A tryptophan on a target helix stands out at this site: a broad aromatic surface with small alanines nearby, offering a binder a place to bury greasy side chains. The target is the HIRAN domain-containing protein from *Parafrankia*, and the binder is a minibinder of 77 residues, one long helix followed by three strands. The structures, like every change in binding described here, were predicted rather than measured.

Target sequence: MGRRWPTNAAGQTYGSLSDVDEAGDEPDLYLAQATNGRTGYLNRAECEAATGGTVSTLEEAAAWNRRLADLAAAGETISVPVYAEDGRTVVGRFEFANPAQGRVRPRPQRPPRSE

Starting binder sequence: ELSEEERELIEELIEEAIESLKEEYDGDVEVTRVYVSRRPSDDGGSFYMIRVIYRDKNNPDEKLGQGYVNFIFIIPN

In the starting model, the binder's Ile72 lay against that tryptophan, the target's Trp64, while its backbone hydrogen-bonded to the target's Asn65. Ile74 sat beside the target's Ala61 and Ala62, and Phe47 covered a patch running from the target's Val55 to Leu58 and on to Ala61. At the other end of the site, the binder's Lys63 formed a salt bridge with the target's Asp19. Each round below made one or more replacements in the current lead, which at first was this starting design.

## Round 1: positions 20, 33 and 74

The replacements were aspartate in place of Ser20 on the helix, isoleucine in place of Arg33 on the first strand, and alanine in place of Ile74 on the third. Together they ranked far worse in the predictions, and the current lead stayed as it was. Arg33 had hydrogen-bonded to the backbone of the target's Val20, and Ile74 had packed against the target's Ala61 and Ala62. The new model gave no trustworthy placement of the binder, so its contacts cannot be compared. Alanine's smaller apolar surface may have contributed, but the three replacements were never separated.

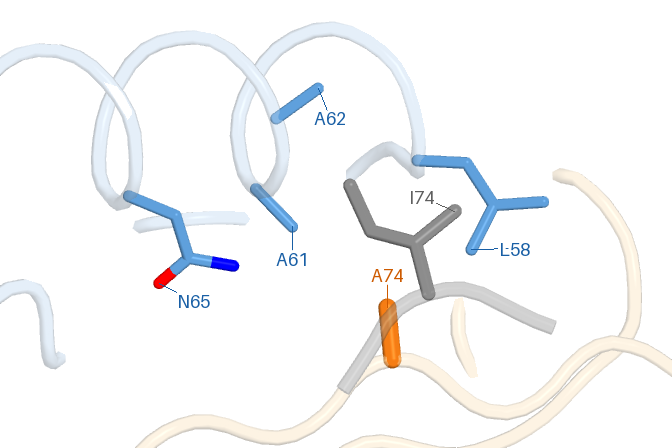
Alanine in place of Ile74, with the old side chain gray, the new one orange, and the target's Leu58, Ala61, Ala62 and Asn65 blue. These views use one predicted model apiece and draw its polar contacts as dashes; a bond that most other predictions lack is treated as absent in the text.

## Round 2: positions 13, 19 and 49

Asparagine in place of Leu13 and threonine in place of Glu19, both on the helix, were joined by histidine in place of Met49 on the second strand. The modelled interaction got weaker, and none of the three was kept. Positions 13 and 19 had no lasting contact with the target before or after. Met49 had rested on the target's Gly53 and Val55; His49 kept only Gly53. The binder also settled differently, and its Tyr35 lost a hydrogen bond to the target's Glu26. Histidine is more polar than methionine, which may explain the lost contact with Val55, though not necessarily the whole result.

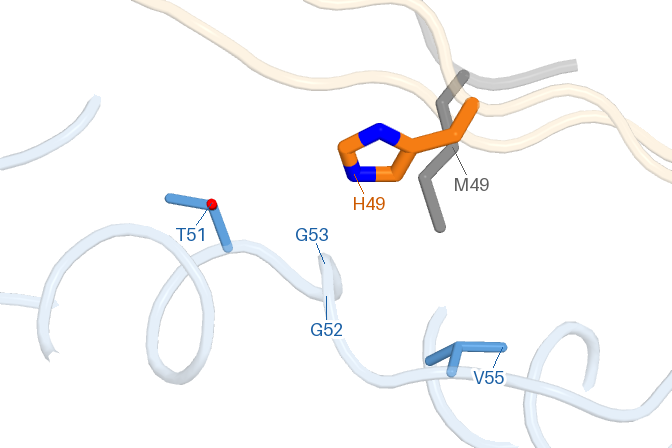
Histidine in place of Met49, near the target's Thr51, Gly52, Gly53 and Val55.

## Round 3: position 70

This round made a single replacement, glycine in place of Asn70 on the third strand. It ranked far worse by prediction, so Asn70 remained. The asparagine side chain had hydrogen-bonded to the backbone of the target's Thr51. Gly70 only grazed Thr51 and the target's Pro99. The binder shifted, and three neighbors lost contacts: Met49 with the target's Val55, Tyr68 with Thr51, and Val69 with Pro99. Glycine has no side chain to make the old hydrogen bond, and that loss is the likeliest start of the trouble.

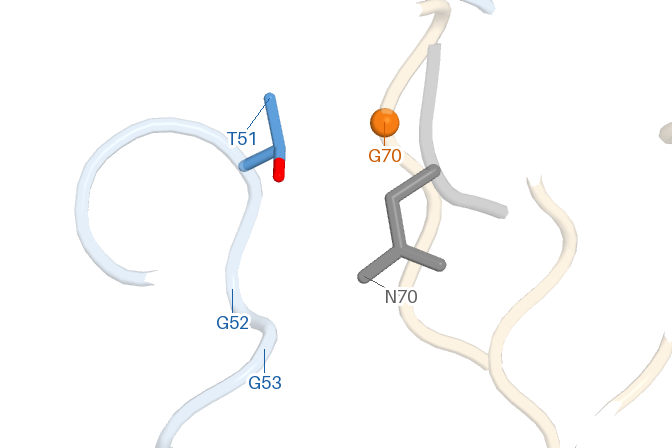
Glycine in place of Asn70, near the target's Thr51, Gly52 and Gly53.

## Round 4: position 73

Aspartate in place of Phe73, also on the third strand, exchanged a large aromatic ring for a small negative charge. The predicted ranking hardly moved, and the current lead was retained. Neither side chain had a lasting contact with the target. That absence probably explains why so drastic a change in chemistry mattered so little.

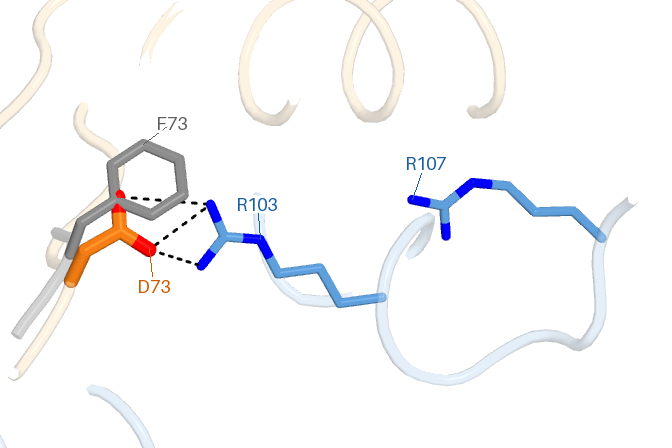
Aspartate in place of Phe73, with the target's Arg103 and Arg107.

## Round 5: positions 35, 72 and 73

Serine in place of Tyr35 on the first strand was combined with leucine in place of both Ile72 and Phe73 on the third. The trio ranked worse in the predictions and was dropped. Tyr35 had packed on and hydrogen-bonded to the target's Glu26; Ser35 reached nothing, probably because it is so much smaller. Leu72 still covered the target's Trp64 and added Val55 and Ala61, but its backbone hydrogen bond to the target's Asn65 disappeared. Position 73 stayed out of contact. As the binder shifted, its Arg33 exchanged a hydrogen bond to the backbone of the target's Val20 for a salt bridge with Glu26. The round does not show which replacement did the harm.

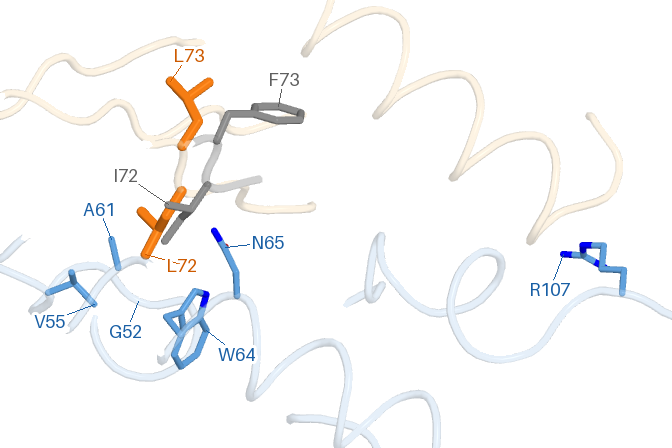
Leucine in place of Ile72 and Phe73, near the target's Gly52, Val55, Ala61, Trp64, Asn65 and Arg107.

## Round 6: position 74

Leucine in place of Ile74 was tried alone, keeping the same size and greasy character but changing the branching. The modelled interaction became weaker, and isoleucine stayed. Leu74 held on to the target's Ala61 and Ala62 and even added Leu58. Elsewhere, the binder's Val69 lost its packing on the target's Ala97. The contacts do not clearly account for the drop; the different shape of leucine may suit this spot less well.

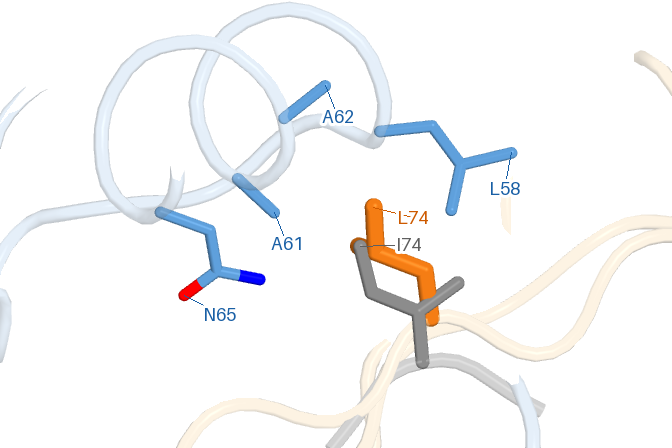
Leucine in place of Ile74, near the target's Leu58, Ala61, Ala62 and Asn65.

## Round 7: positions 24, 43 and 49

Here alanine replaced both Glu24 on the helix and Met49 on the second strand, and asparagine replaced Asp43 in a loop. The set was predicted to rank lower, leaving the current lead in place. Glu24 had lightly touched the target's Gln101, and Ala24 did much the same, with a light touch on Gly102 besides. Asn43 lost a faint contact with the target's Leu58. Ala49 lost all of methionine's packing on the target's Gly53 and Val55, presumably because it is too short. That is the largest visible loss, but the round does not isolate it.

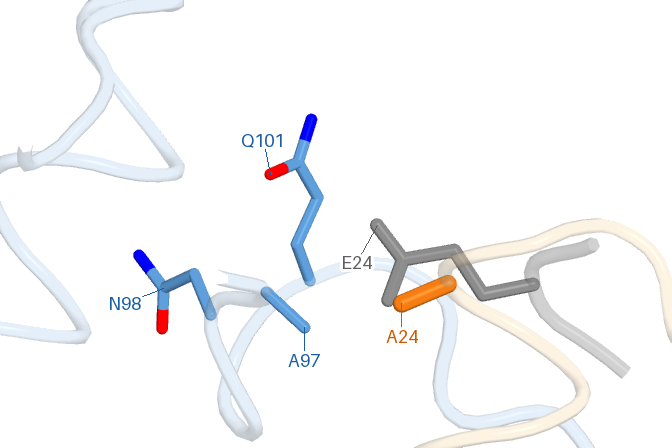
Alanine in place of Glu24, near the target's Ala97, Asn98 and Gln101.

## Round 8: positions 16, 25 and 64

Two helix replacements, alanine in place of Glu16 and valine in place of Tyr25, came with methionine in place of Leu64 in the loop before the last strand. The predicted standing was essentially unchanged, and the current lead carried on without them. Val25 lost tyrosine's packing on the target's Ala97, and Ala16 lost a light touch on Pro108. Met64, however, spread from the target's Leu31 onto Ala32, Gln33 and Thr39. The binder's Ser20 also gained a hydrogen bond to the backbone of the target's Pro99, while Arg39 lost one to that of Val55. Gains and losses may simply have offset each other.

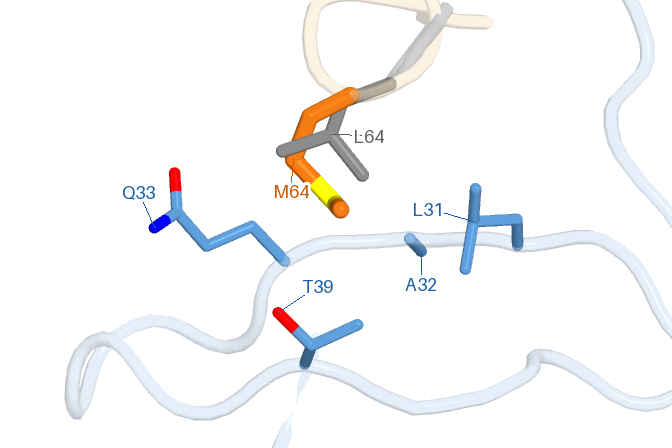
Methionine in place of Leu64, near the target's Leu31, Ala32, Gln33 and Thr39.

## Round 9: positions 5, 8 and 47

On the helix, threonine replaced Glu5 and lysine replaced Glu8; on the second strand, tyrosine replaced Phe47. In the predictions this version ranked level with the current lead, which was kept. Neither helix position had a lasting contact with the target. Tyr47 covered the same five target residues as phenylalanine: Val55, Ser56, Thr57, Leu58 and Ala61. A shared aromatic ring probably explains that. Smaller exchanges occurred elsewhere, including a new hydrogen bond from the binder's Asn70 to the target's Thr51 and the loss of Tyr35's bond to Glu26.

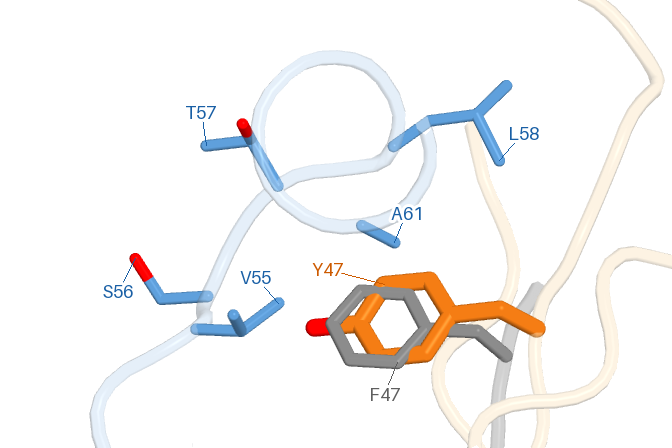
Tyrosine in place of Phe47, near the target's Val55, Ser56, Thr57, Leu58 and Ala61.

## Round 10: position 24

Isoleucine in place of Glu24 returned to the helix position where alanine had been tried in company. Alone, it ranked better by prediction and became the current lead. Glutamate had only brushed the target's Gln101, whereas Ile24 packed on Ala97, Gln101 and Gly102. The binder's Gln66 also gained packing on the target's Leu17 and a hydrogen bond to the backbone of Ser18. Some contacts were lost, among them Met49's with Val55 and Tyr35's hydrogen bond to Glu26. An uncharged, greasy side chain probably suits the surface around Ala97 better than a charged one.

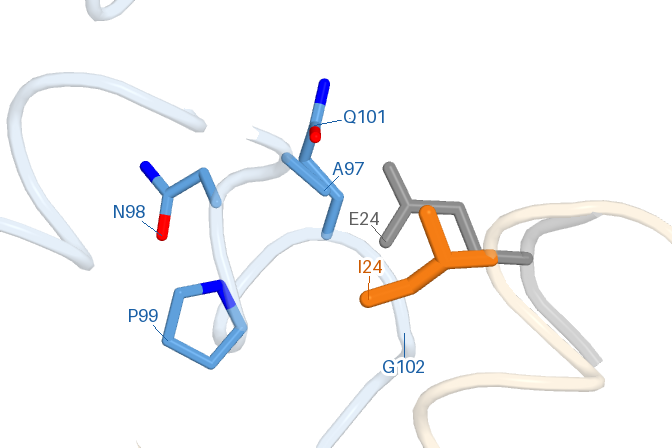
Isoleucine in place of Glu24, near the target's Ala97, Asn98, Pro99, Gln101 and Gly102.

## Round 11: positions 12, 23 and 33

With Ile24 in place, aspartate replaced Glu12 and valine replaced Glu23 on the helix, and tyrosine replaced Arg33 on the first strand. The modelled interaction weakened, and the lead with Ile24 stood. Asp12 lost a light touch on the target's Arg107. Val23 packed on Gly102 but no longer touched Arg103. Tyr33 gave up arginine's hydrogen bond to the backbone of the target's Val20 and lay against Glu22 instead. Arginine's positive charge may suit this acidic stretch of the target better, although the shared result cannot prove it.

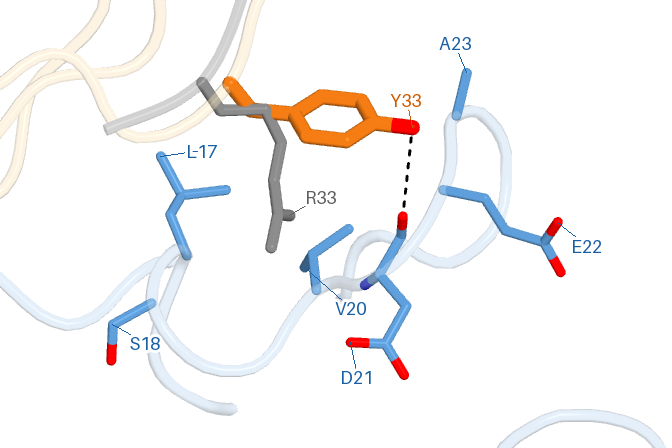
Tyrosine in place of Arg33, near the target's Leu17, Ser18, Val20, Asp21, Glu22 and Ala23.

## Round 12: positions 62, 66 and 76

Proline in place of Glu62 in a loop was combined with two replacements on the last strand, methionine in place of Gln66 and leucine in place of Pro76. The combination ranked higher in the predictions, and all three joined Ile24 in the current lead. Met66 gave up glutamine's hydrogen bonds to the target's Ser16 and to the backbone of Ser18, but still packed on Leu17 and Ser18. Pro62 and Leu76 added only faint touches, on the target's Ser18 and Leu58. Nearby, Lys63 gained a backbone hydrogen bond to Ser16, and Leu64 spread onto Ala32 and Gln33. Methionine's apolar side chain may suit Leu17, but the credit belongs to the group.

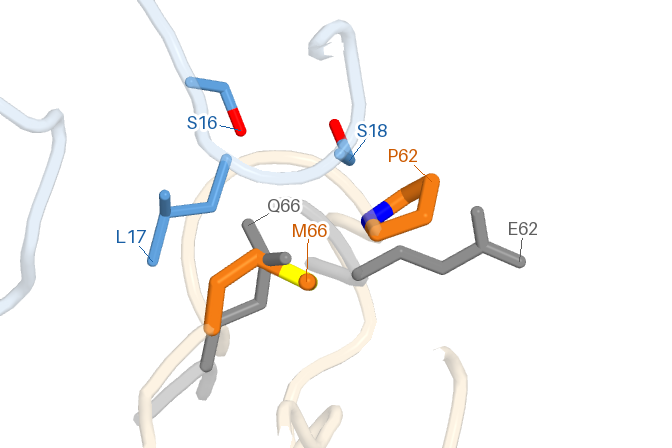
Methionine in place of Gln66 and proline in place of Glu62, near the target's Ser16, Leu17 and Ser18.

## Round 13: position 20

Isoleucine in place of Ser20 tested a larger, greasier side chain on the helix. It made no real difference to the predicted ranking, and serine was retained. Both side chains only skimmed the target's Pro99. The added bulk apparently found little surface to cover.

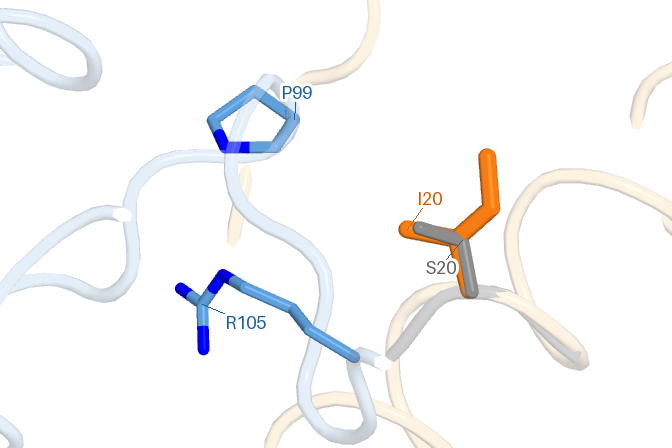
Isoleucine in place of Ser20, near the target's Pro99 and Arg105.

## Round 14: position 53

Tyrosine in place of Ile53 put a ring and a hydroxyl on the second strand. The modelled interaction was about as strong as before, so the current lead did not change. Ile53 had no lasting contact in this lead, while Tyr53 packed on the target's Leu17 and hydrogen-bonded to Glu26. Against that, the binder's Tyr35 lost its packing on the target's Ala23, and Tyr68 lost a hydrogen bond to Thr51. These losses may have cancelled the gains.

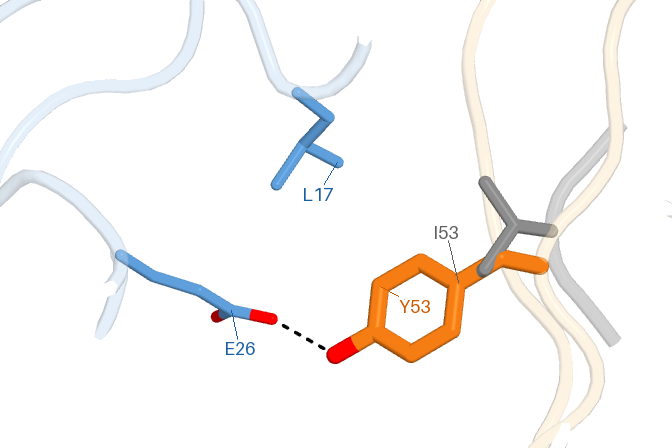
Tyrosine in place of Ile53, near the target's Leu17 and Glu26.

## Round 15: position 64

Valine in place of Leu64 trimmed a greasy loop side chain slightly. The two versions were predicted to rank about equally, and leucine stayed. Val64 packed on the same four target residues, Leu31, Ala32, Gln33 and Thr39. Being apolar seems to matter more here than the small difference in size.

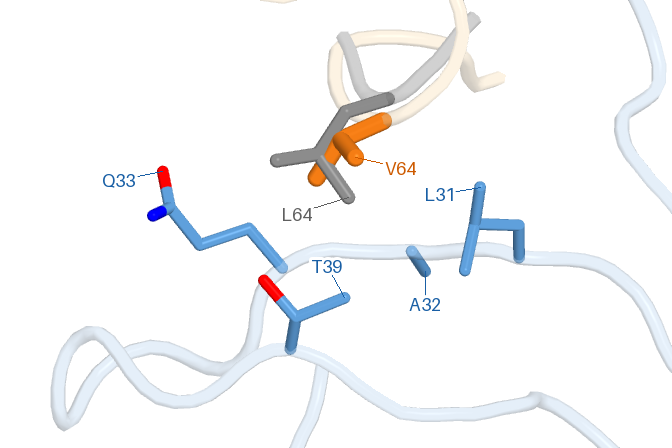
Valine in place of Leu64, near the target's Leu31, Ala32, Gln33 and Thr39.

## Round 16: position 49

Arginine in place of Met49 brought a long, charged side chain to the second strand. Its predicted rank was close to that of the current lead, which kept its methionine. Arg49 still packed on the target's Gly53 and added hydrogen bonds to the backbone of Gly52 and Val55. The binder's Tyr68 exchanged a hydrogen bond to the target's Thr51 for one to Glu48. The new polar contacts may have done no more than make up for the lost methionine.

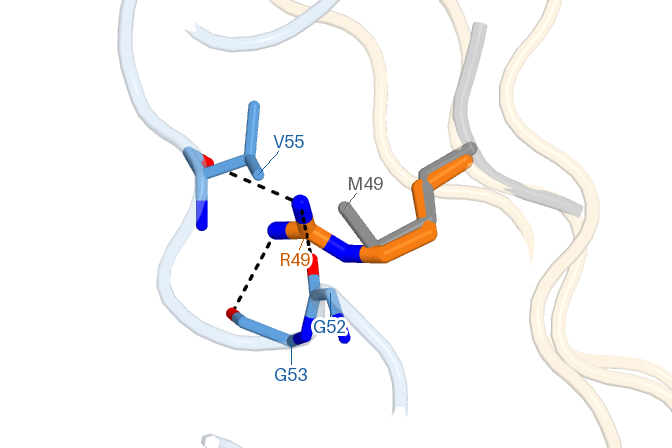
Arginine in place of Met49, near the target's Gly52, Gly53 and Val55.

## Round 17: positions 5, 41 and 64

Glutamine in place of Glu5 on the helix, histidine in place of Ser41 on the first strand and tryptophan in place of Leu64 in the loop were tried together. They ranked worse by prediction, and none was carried forward. Trp64 of the binder covered the same four target residues as leucine. Gln5 lost a light touch on the target's Arg113, perhaps because it lacks glutamate's negative charge, and His41 lost one on Leu58. Such small losses do not settle which replacement was responsible.

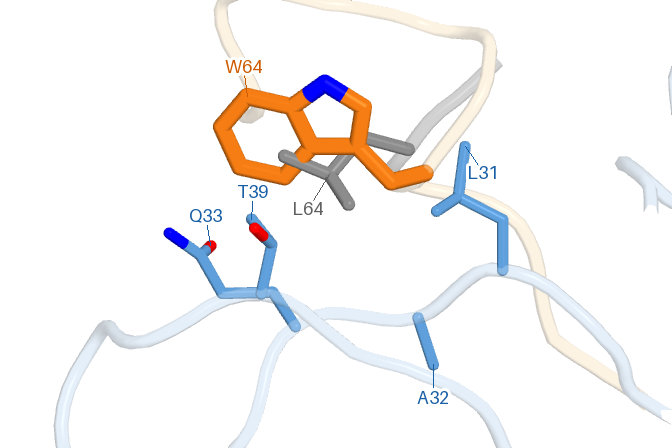
Tryptophan in place of the binder's Leu64, near the target's Leu31, Ala32, Gln33 and Thr39.

## Round 18: position 46

Alanine in place of Ser46, on the second strand, removed a single hydroxyl. The predicted ranking was nearly the same, and the current lead kept its serine. Both side chains lightly touched the target's Leu58. They are similar in size, and the hydroxyl had no recorded partner on the target, which fits the result.

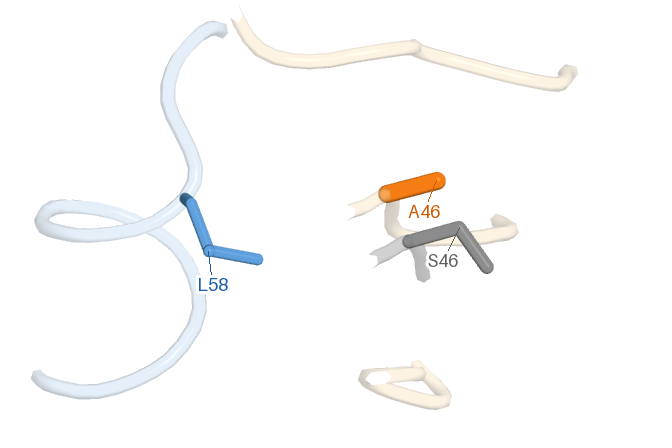
Alanine in place of Ser46, near the target's Leu58.

## The final design

The best design overall was the lead from round 12, carrying Ile24, Pro62, Met66 and Leu76. It was predicted to rank far better than the starting design, and its modelled interface was confident.

Final binder sequence: ELSEEERELIEELIEEAIESLKEIYDGDVEVTRVYVSRRPSDDGGSFYMIRVIYRDKNNPDPKLGMGYVNFIFIILN

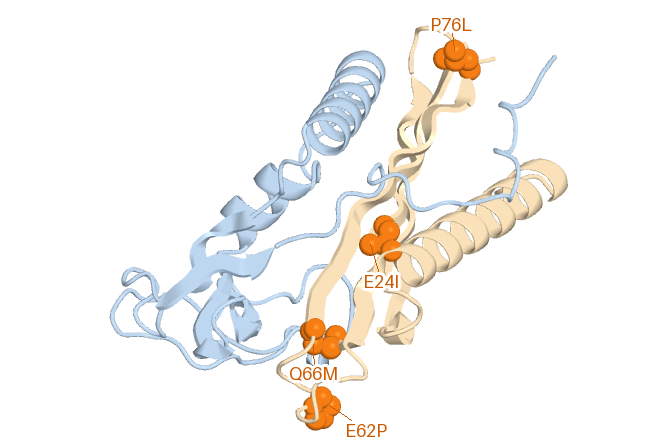
The whole final complex, with the target pale blue, the binder pale orange, and the side chains that differ from the starting design shown as orange spheres.

## What this target wants from a binder

The predictions favor a greasy strand face against the target's Trp64 and its neighboring alanines. Isoleucine is the preferred choice at position 74, where leucine alone ranked worse. Ile72 fills a similar role, though its one replacement was tested only in company. Position 47 wants an aromatic ring, and both phenylalanine and tyrosine served.

Position 70 wants asparagine, whose side chain hydrogen-bonds to Thr51; glycine should be avoided. On the helix, position 24 favors isoleucine over glutamate against Ala97. Position 64 wants a modest apolar side chain: leucine and valine ranked alike, while tryptophan appeared only in a group that did worse.

Other advice is less certain. Methionine at 66 arrived with two partners. Arg33 looks worth keeping beside the target's acidic loop, but both of its replacements came in mixed sets. At 49, methionine and arginine performed alike, while histidine and alanine appeared only in weaker combinations. Lys63, which pairs with Asp19, was never varied.

Positions 20, 46 and 73 offered little leverage when changed alone. The predictions favor spending effort where a side chain actually meets the target, and checking that a new contact does not cost an old one.